# Minibinder variants against L-rhamnose mutarotase

L-rhamnose mutarotase is an enzyme that interconverts the α and β forms of L-rhamnose. The site considered here comprises its N-terminal loop and the following strand, an aspartate in another loop, and a partly helical patch at the C-terminus.

Target sequence: MWEWPRVSKSIAQVLDLQNDPEIIAKYEEYHRNVWPEVIDALKGIGIERMEIFRIGNHLFMYCTVPDNFDPRLDFQSYTSSKRAEEWNDLMSTFQQKVPEAEESDWWTPMSLAFDSKWFE

Starting binder, 67 residues: DEMIRQMIAGYIALYERLQRMAEKAQDRSRRFPGTREGNEADRLYKMHLKMMGQARAAAEALERMLQ

Co-folded model of the target and the binder:
């Protein structure tokens, strides 16, 4: 069955973990077996793909989202279930803001510096 | 009914062409953020998105005629 393809965009954000090997290992263990309610919540707000990369205690999140996705509005809809809220609360105990974060940030947005498609 | 199917195929092809144009405009908008050129690209991007919606609606209306 044919689906209408849509325009997508990427967003990128950074966050740190507490710089403790046990916390980092636990964070990664949780993400190998993410609670199903978290996956459902991400799909429910329109996330097409989410990848989180790590080096040391630094996290980099890269998402593919619909072009009309507004992080401020659409992430507010994320917590459609109590268990998804519990996941966020739990994850926050492993995490800390990056030095670049503004007062209102948890995950700190990154600016797009280069895309090879600009020259195609 | 053959004509209707040809019209549906035409709207799908138009939609796909508009999508490529929207993607190119989006790339240009993100390349020149906060500039007159970037703002003009954003306007073109939104225009192409609107035209995509119109082409999809036309194709779907014609598909219902075949039901």
């Amino acid at each position: 069955m044919w689906e209408w393809p849509r325009v997508s965009k990427s967003i990128a954000q950074v966050l740190d973990l507490q710089n403790d090997p046990e916390i980092i290992a636990k964070y990664e263990e949780y993400h190998r077996n993410v609670w199903p309610e978290v996956i459902d919540a991400l799909k429910g707000i329109g996330i097409e793909r989410m990848e989180i990369f790590r080096i040391g205690n630094h996290l980099f999140m890269y998402c593919t989202v619909p072009d009309n996705f507004d992080p401020r509005l659409d992430f507010q809809s994320y917590t459609s279930s109590k268990r998804a809220e519990e996941w966020n609360d739990l994850m926050s105990t492993f995490q800390q803001k990056v030095p670049e974060a503004e007062e209102s940030d948890w995950w700190t947005p990154m600016s797009l510096a280069f895309d090879s498609k600009w020259f195609e | 009914d053959e004509m209707i199917r040809q019209m549906i195929a035409g709207y799908i092809a138009l939609y796909e062409r508009l999508q490529r144009m929207a993607e190119k405009a989006q790339d240009r908008s993100r390349r020149f953020p906060g500039t007159r050129e970037g703002n003009e690209a954003d306007r073109l991007y939104k225009m192409h998105l609107k035209m995509m919606g119109q082409a999809r609606a036309a194709a779907e209306a014609l598909e219902r005629m075949l039901q």

All structures and changes in binding described here are predictions rather than measurements. The binder meets the target with two helices. Each mutant is compared with its parent, the best design up to that point, and substitutions carry forward only when the mutant ranks better. Substituted positions always belong to the binder.

## The two ends of the site

The first mutant, R to K at position 31 with E to D at position 60, is predicted to weaken binding. In the parent, binder R31 hydrogen-bonds to the backbone of target W118 and lies against W118 and F119, while binder E60 hydrogen-bonds to target W4. Both substitutions keep the charge but shorten the side chain, so reach may matter, although the mutant cannot be placed reliably on the target.

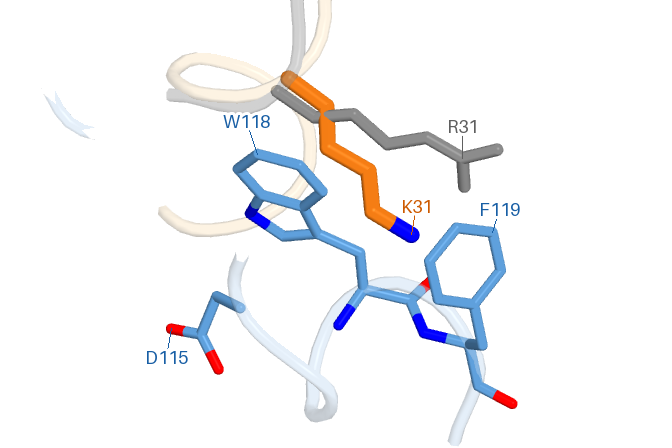
R to K at position 31, overlaid on the parent's pose near target D115, W118 and F119, with the old side chain gray, the new one orange and target residues blue. These views use one predicted model apiece and draw its polar contacts as dashes; the text follows the consensus of the predictions, so the two can differ.

Combining M to I at position 52 with E to H at position 60 ranks worse. The parent's M52 rests on target V7, which a shorter, branched isoleucine may reach less easily, and histidine may not reproduce the bond to target W4. The mutant's binding mode is uncertain, so both explanations are tentative.

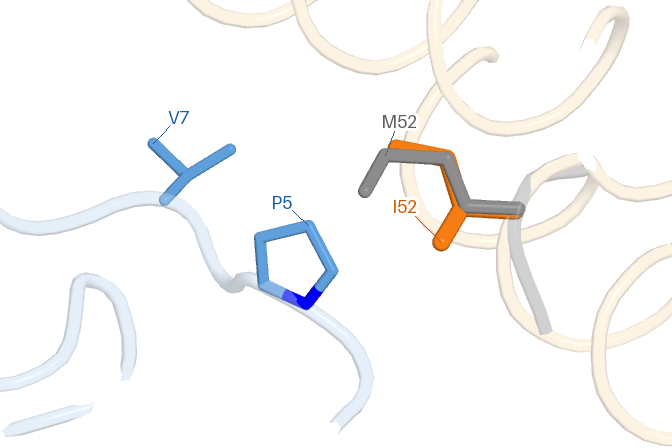
M to I at position 52, overlaid on the parent's pose beside target P5 and V7.

Q to F at position 19, together with D to Q at position 27, is predicted to strengthen binding. Binder Q19 touches target P5 and bonds to the R6 backbone; phenylalanine gives up that bond but spreads across P5, R6 and V7. Binder Q27 keeps its backbone hydrogen bond to target W118, adds contact with K117 and removes a negative charge near target D115. Broader packing and reduced repulsion plausibly outweigh the loss of contacts from binder E23 to target V7 and binder E60 to target W4. This mutant becomes the parent.

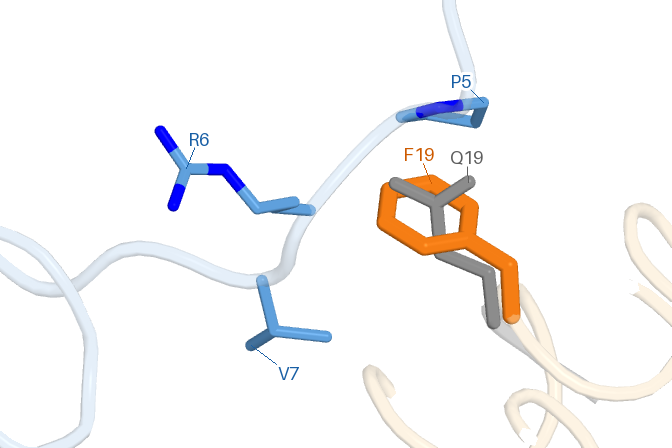
Q to F at position 19, with target P5, R6 and V7.

The mutant with R to K at position 30 and R to L at position 31 scores far below the parent. Binder R30 normally bonds to the backbone of target S10 and leans on L112, while binder R31 engages target W118 and F119. No dependable structure emerges, but leucine has no side-chain donor and lysine lacks arginine's broad guanidinium group, so both backbone bonds may suffer.

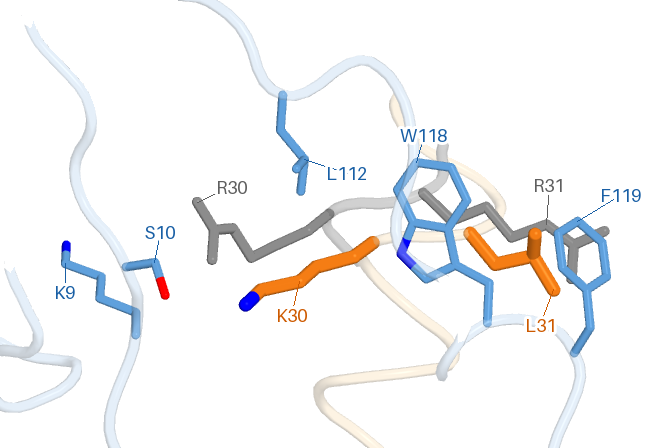
R to K at position 30 and R to L at position 31, with target K9, S10, L112, W118 and F119.

## The N-terminal loop and target D67

F to I at position 19 with Y to N at position 45 is predicted to be neutral. Binder I19 reaches only target P5, and binder N45 keeps the tyrosine's hydrogen bond to target D67 but loses its packing against V7 and D67. New contacts may compensate: binder E23 and L49 meet target V7, and binder Q26 bonds to the backbone of target S8.

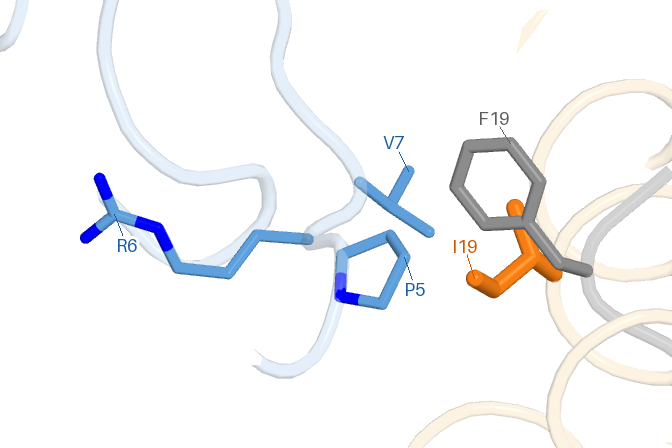
F to I at position 19, with target P5, R6 and V7.

I to K at position 12 and Y to K at position 45 are together predicted to strengthen binding greatly. Binder K12 lies against target W2 and W4 as isoleucine does, now offering a positive charge to the aromatic rings. Binder K45 loses contact with target V7 but forms a salt bridge with D67 in place of the tyrosine's hydrogen bond. Binder Q26 also gains a bond to the target S8 backbone, and binder L49 meets target V7. Better charge complementarity is a likely cause, though neither lysine is tested alone. Both carry forward.

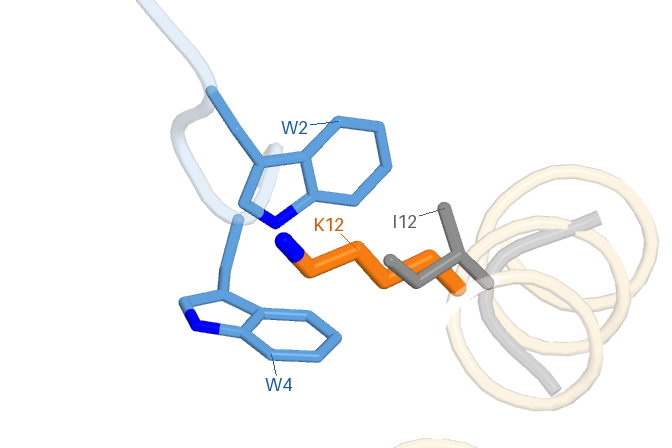
I to K at position 12, with target W2 and W4.

K to R at position 12 plus E to L at position 16 ranks better. Binder R12 stays against target W2 and W4, where its flat guanidinium suits the indole rings. Binder E16 contacts only target W2, whereas leucine covers W2 and P5, probably a better match for this nonpolar surface. The pair is retained in the new parent.

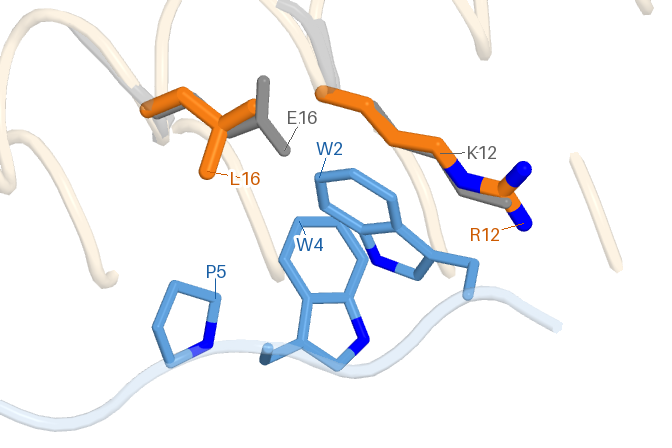
K to R at position 12 and E to L at position 16, with target W2, W4 and P5.

Changing R to F at position 12 and R to W at position 31 is predicted to be deleterious. Binder F12 touches target E3 as well as W2 and W4, and binder I8 replaces L16 against target W2. Binder W31 still lies on target W118 and F119 but loses the backbone bond. The added aromatic surface apparently cannot make up for what the arginines provide.

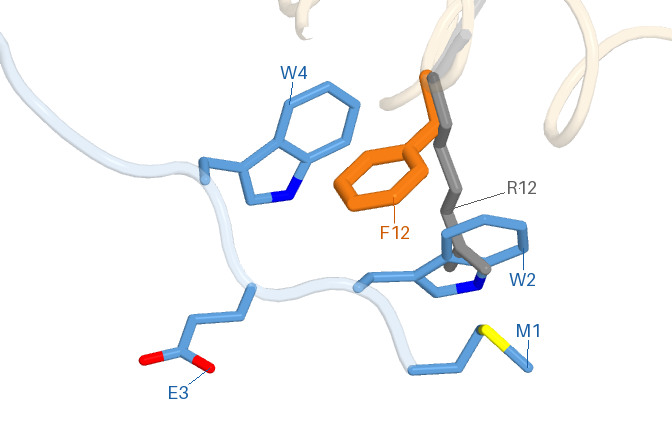
R to F at position 12, with target M1, W2, E3 and W4.

With L to Y at position 16 and R to F at position 56, the mutant scores below the parent. Binder Y16 only grazes target W2 and P5, suggesting that its ring fits less well than leucine. Binder F56 keeps contact with target W4, but may forfeit an attraction between arginine's charge and the indole.

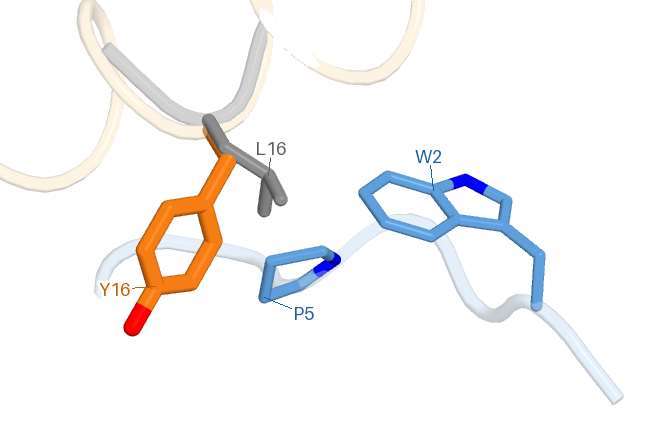
L to Y at position 16, with target W2 and P5.

## The target's exposed backbone

Y to D at position 15 with Q to F at position 26 ranks far worse. The parent's Y15 sits against target W4 and P5 and bonds to the P5 backbone, while its Q26 bonds to target D67 and the S8 backbone. Aspartate lacks the ring and reach of tyrosine, and phenylalanine has no polar group to replace the amide. Either could explain the result, but the modelled complex is too uncertain to tell.

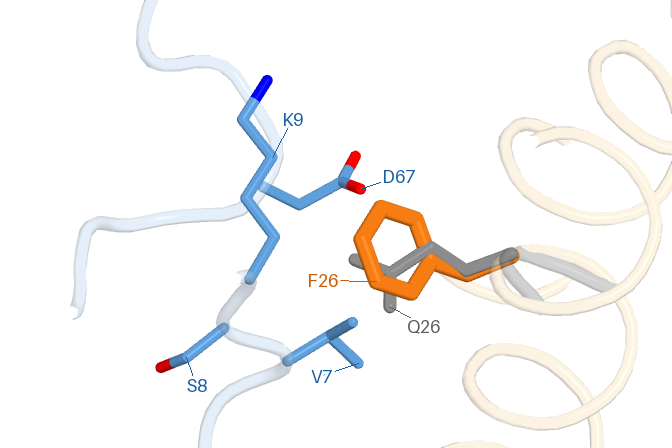
Q to F at position 26, overlaid on the parent's pose near target V7, S8, K9 and D67.

R to F at position 31, paired with R to N at position 56, is predicted to weaken binding sharply. A phenylalanine side chain cannot bond to the backbone of target W118, and asparagine may be too short to lie along target W4. These inferences rest on the parent's contacts, since the mutant has no trustworthy placement.

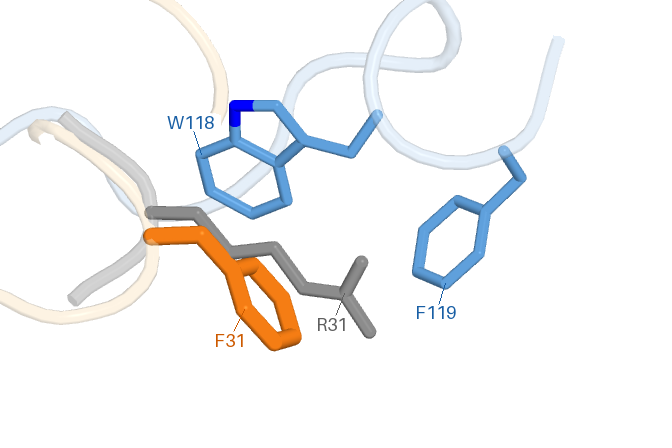
R to F at position 31, overlaid on the parent's pose beside target W118 and F119.

The combination of Q to K at position 26 and R to Y at position 31 is predicted to be strongly deleterious. Binder K26 keeps the bond to the target S8 backbone but loses the one to D67, despite their opposite charges. Binder Y31 packs against target W118 and F119 without arginine's backbone bond. Bonds from binder K24 to the target E120 backbone and from the binder Q27 backbone to target W118 also disappear, suggesting a looser hold on the whole C-terminal patch.

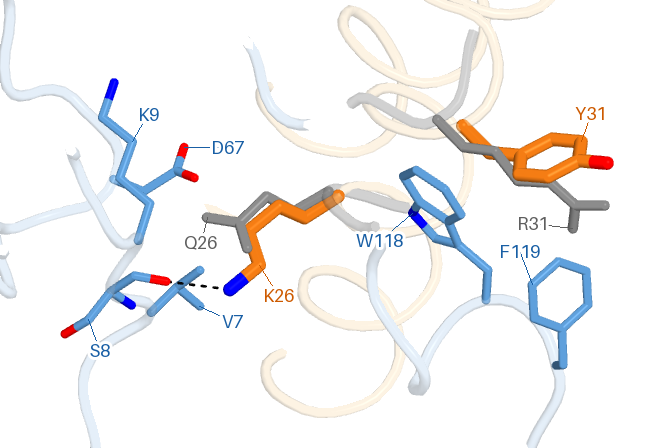
Q to K at position 26 and R to Y at position 31, with target V7, S8, K9, D67, W118 and F119.

A mutant carrying Q to I at position 26 and R to H at position 30 scores far below the parent. Binder I26 trades its bonds to target S8 and D67 for contact with V7. Binder H30 still meets target L112 but no longer bonds to the S10 backbone. Packing seems a poor replacement for hydrogen bonds along this strand.

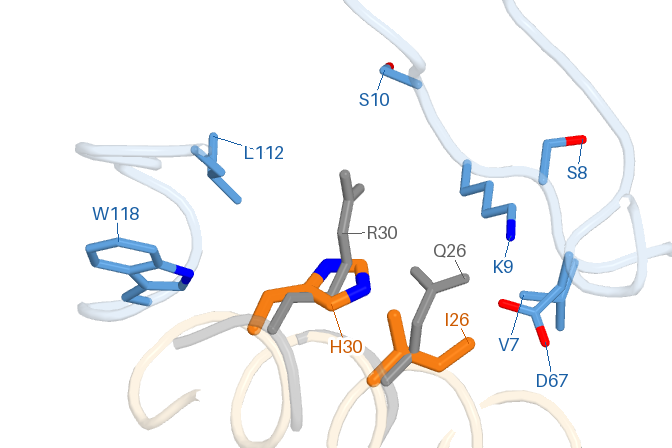
Q to I at position 26 and R to H at position 30, with target V7 to S10, D67, L112 and W118.

## The surface from target W2 to V7

L to I at position 16 with A to I at position 59 ranks worse. Binder I16 keeps contact with target W2 and P5, and binder I59 with target W4, but binder R12 no longer lies against that tryptophan. Extra bulk at 59 or altered branching at 16 may disturb the fit around the rings.

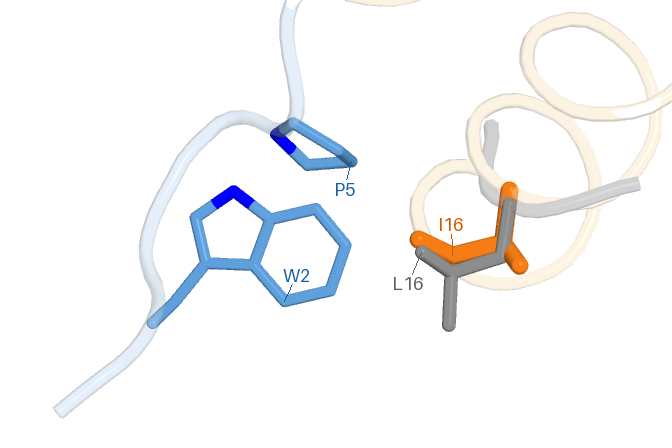
L to I at position 16, with target W2 and P5.

L to M at position 49 and E to D at position 63 leave predicted binding essentially unchanged. Binder M49 retains target V7 and also reaches D67, while shortening residue 63 removes only a marginal contact with target W4. The main interactions appear undisturbed, and the parent is kept.

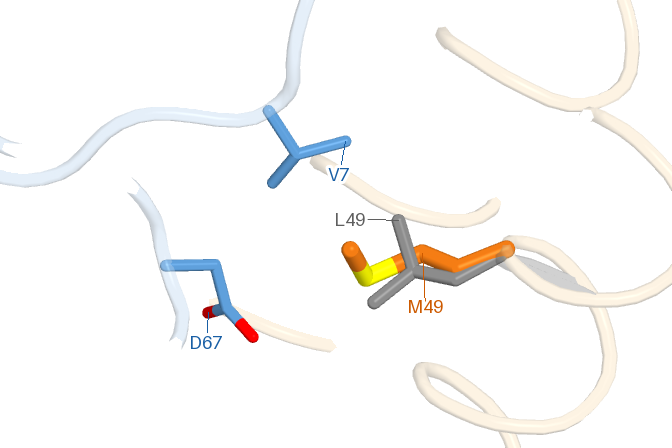
L to M at position 49, with target V7 and D67.

Substituting F to V at position 19 and R to V at position 30 is predicted to weaken binding. Binder V19 merely brushes target P5 and V7, where phenylalanine spans P5 through V7. Binder V30 keeps contact with target L112 but loses the S10 backbone bond. Either loss could contribute.

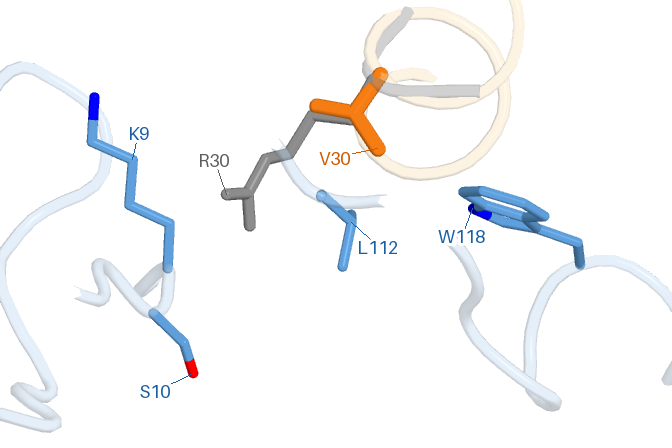
R to V at position 30, with target K9, S10, L112 and W118.

R to K at position 12 with E to T at position 23 ranks about level with the parent, which is kept. Binder K12 contacts target W2 and W4 as arginine does, and residue 23 only skims target V7 in either form. Either long, positive side chain seems acceptable at 12.

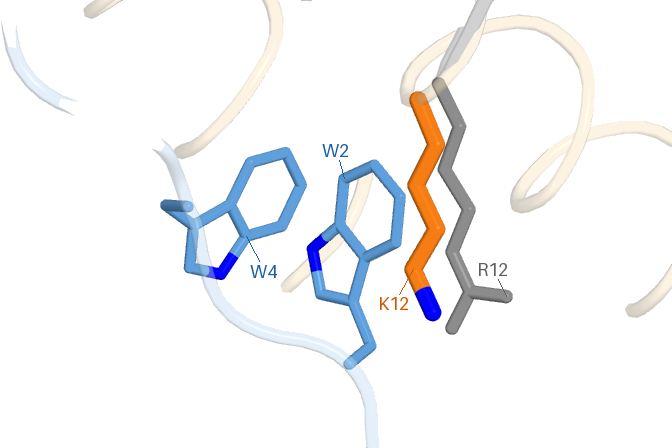
R to K at position 12, with target W2 and W4.

## The whole interface

The best design ranks far better than the start, and its interface is predicted with confidence. It carries I to R at position 12, E to L at 16, Q to F at 19, D to Q at 27 and Y to K at 45.

Final sequence: DEMIRQMIAGYRALYLRLFRMAEKAQQRSRRFPGTREGNEADRLKKMHLKMMGQARAAAEALERMLQ

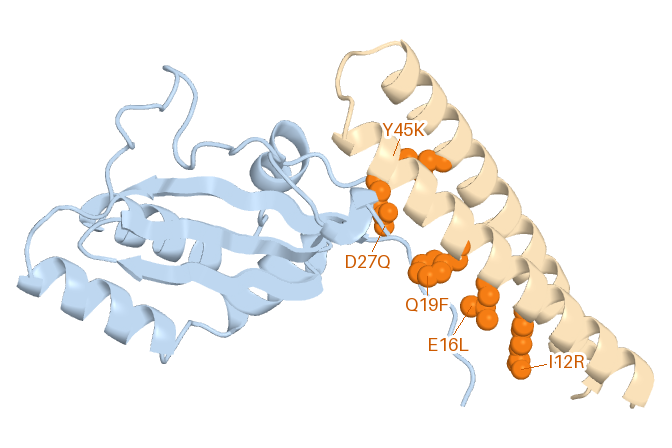
The final complex, with the target pale blue, the binder pale orange and side chains that differ from the start as orange spheres.

Because substitutions come in pairs, preferences at single positions are inferred. At the N-terminal loop, the predictions favor arginine or lysine at binder position 12 against target W2 and W4, with binder Y15, R56 and a small A59 also around W4. Binder L16 and F19 supply nonpolar cover over target W2 and P5 through V7, and leucine or methionine at 49 suits target V7. Near the target's aspartates, the predictions favor lysine at 45 to pair with D67 and neutral glutamine at 27 to avoid repelling D115.

Along the strand and C-terminal patch, they favor side chains that hydrogen-bond to the target backbone: binder Q26 to target S8, binder R30 to target S10 and binder R31 to target W118. Every mutant that alters one of these ranks worse, even with lysine as the replacement. The predictions also argue against aspartate at 15, tyrosine at 16, valine at 19 and extra bulk at 59, but most consistently against trading those backbone hydrogen bonds for hydrophobic or aromatic contact alone.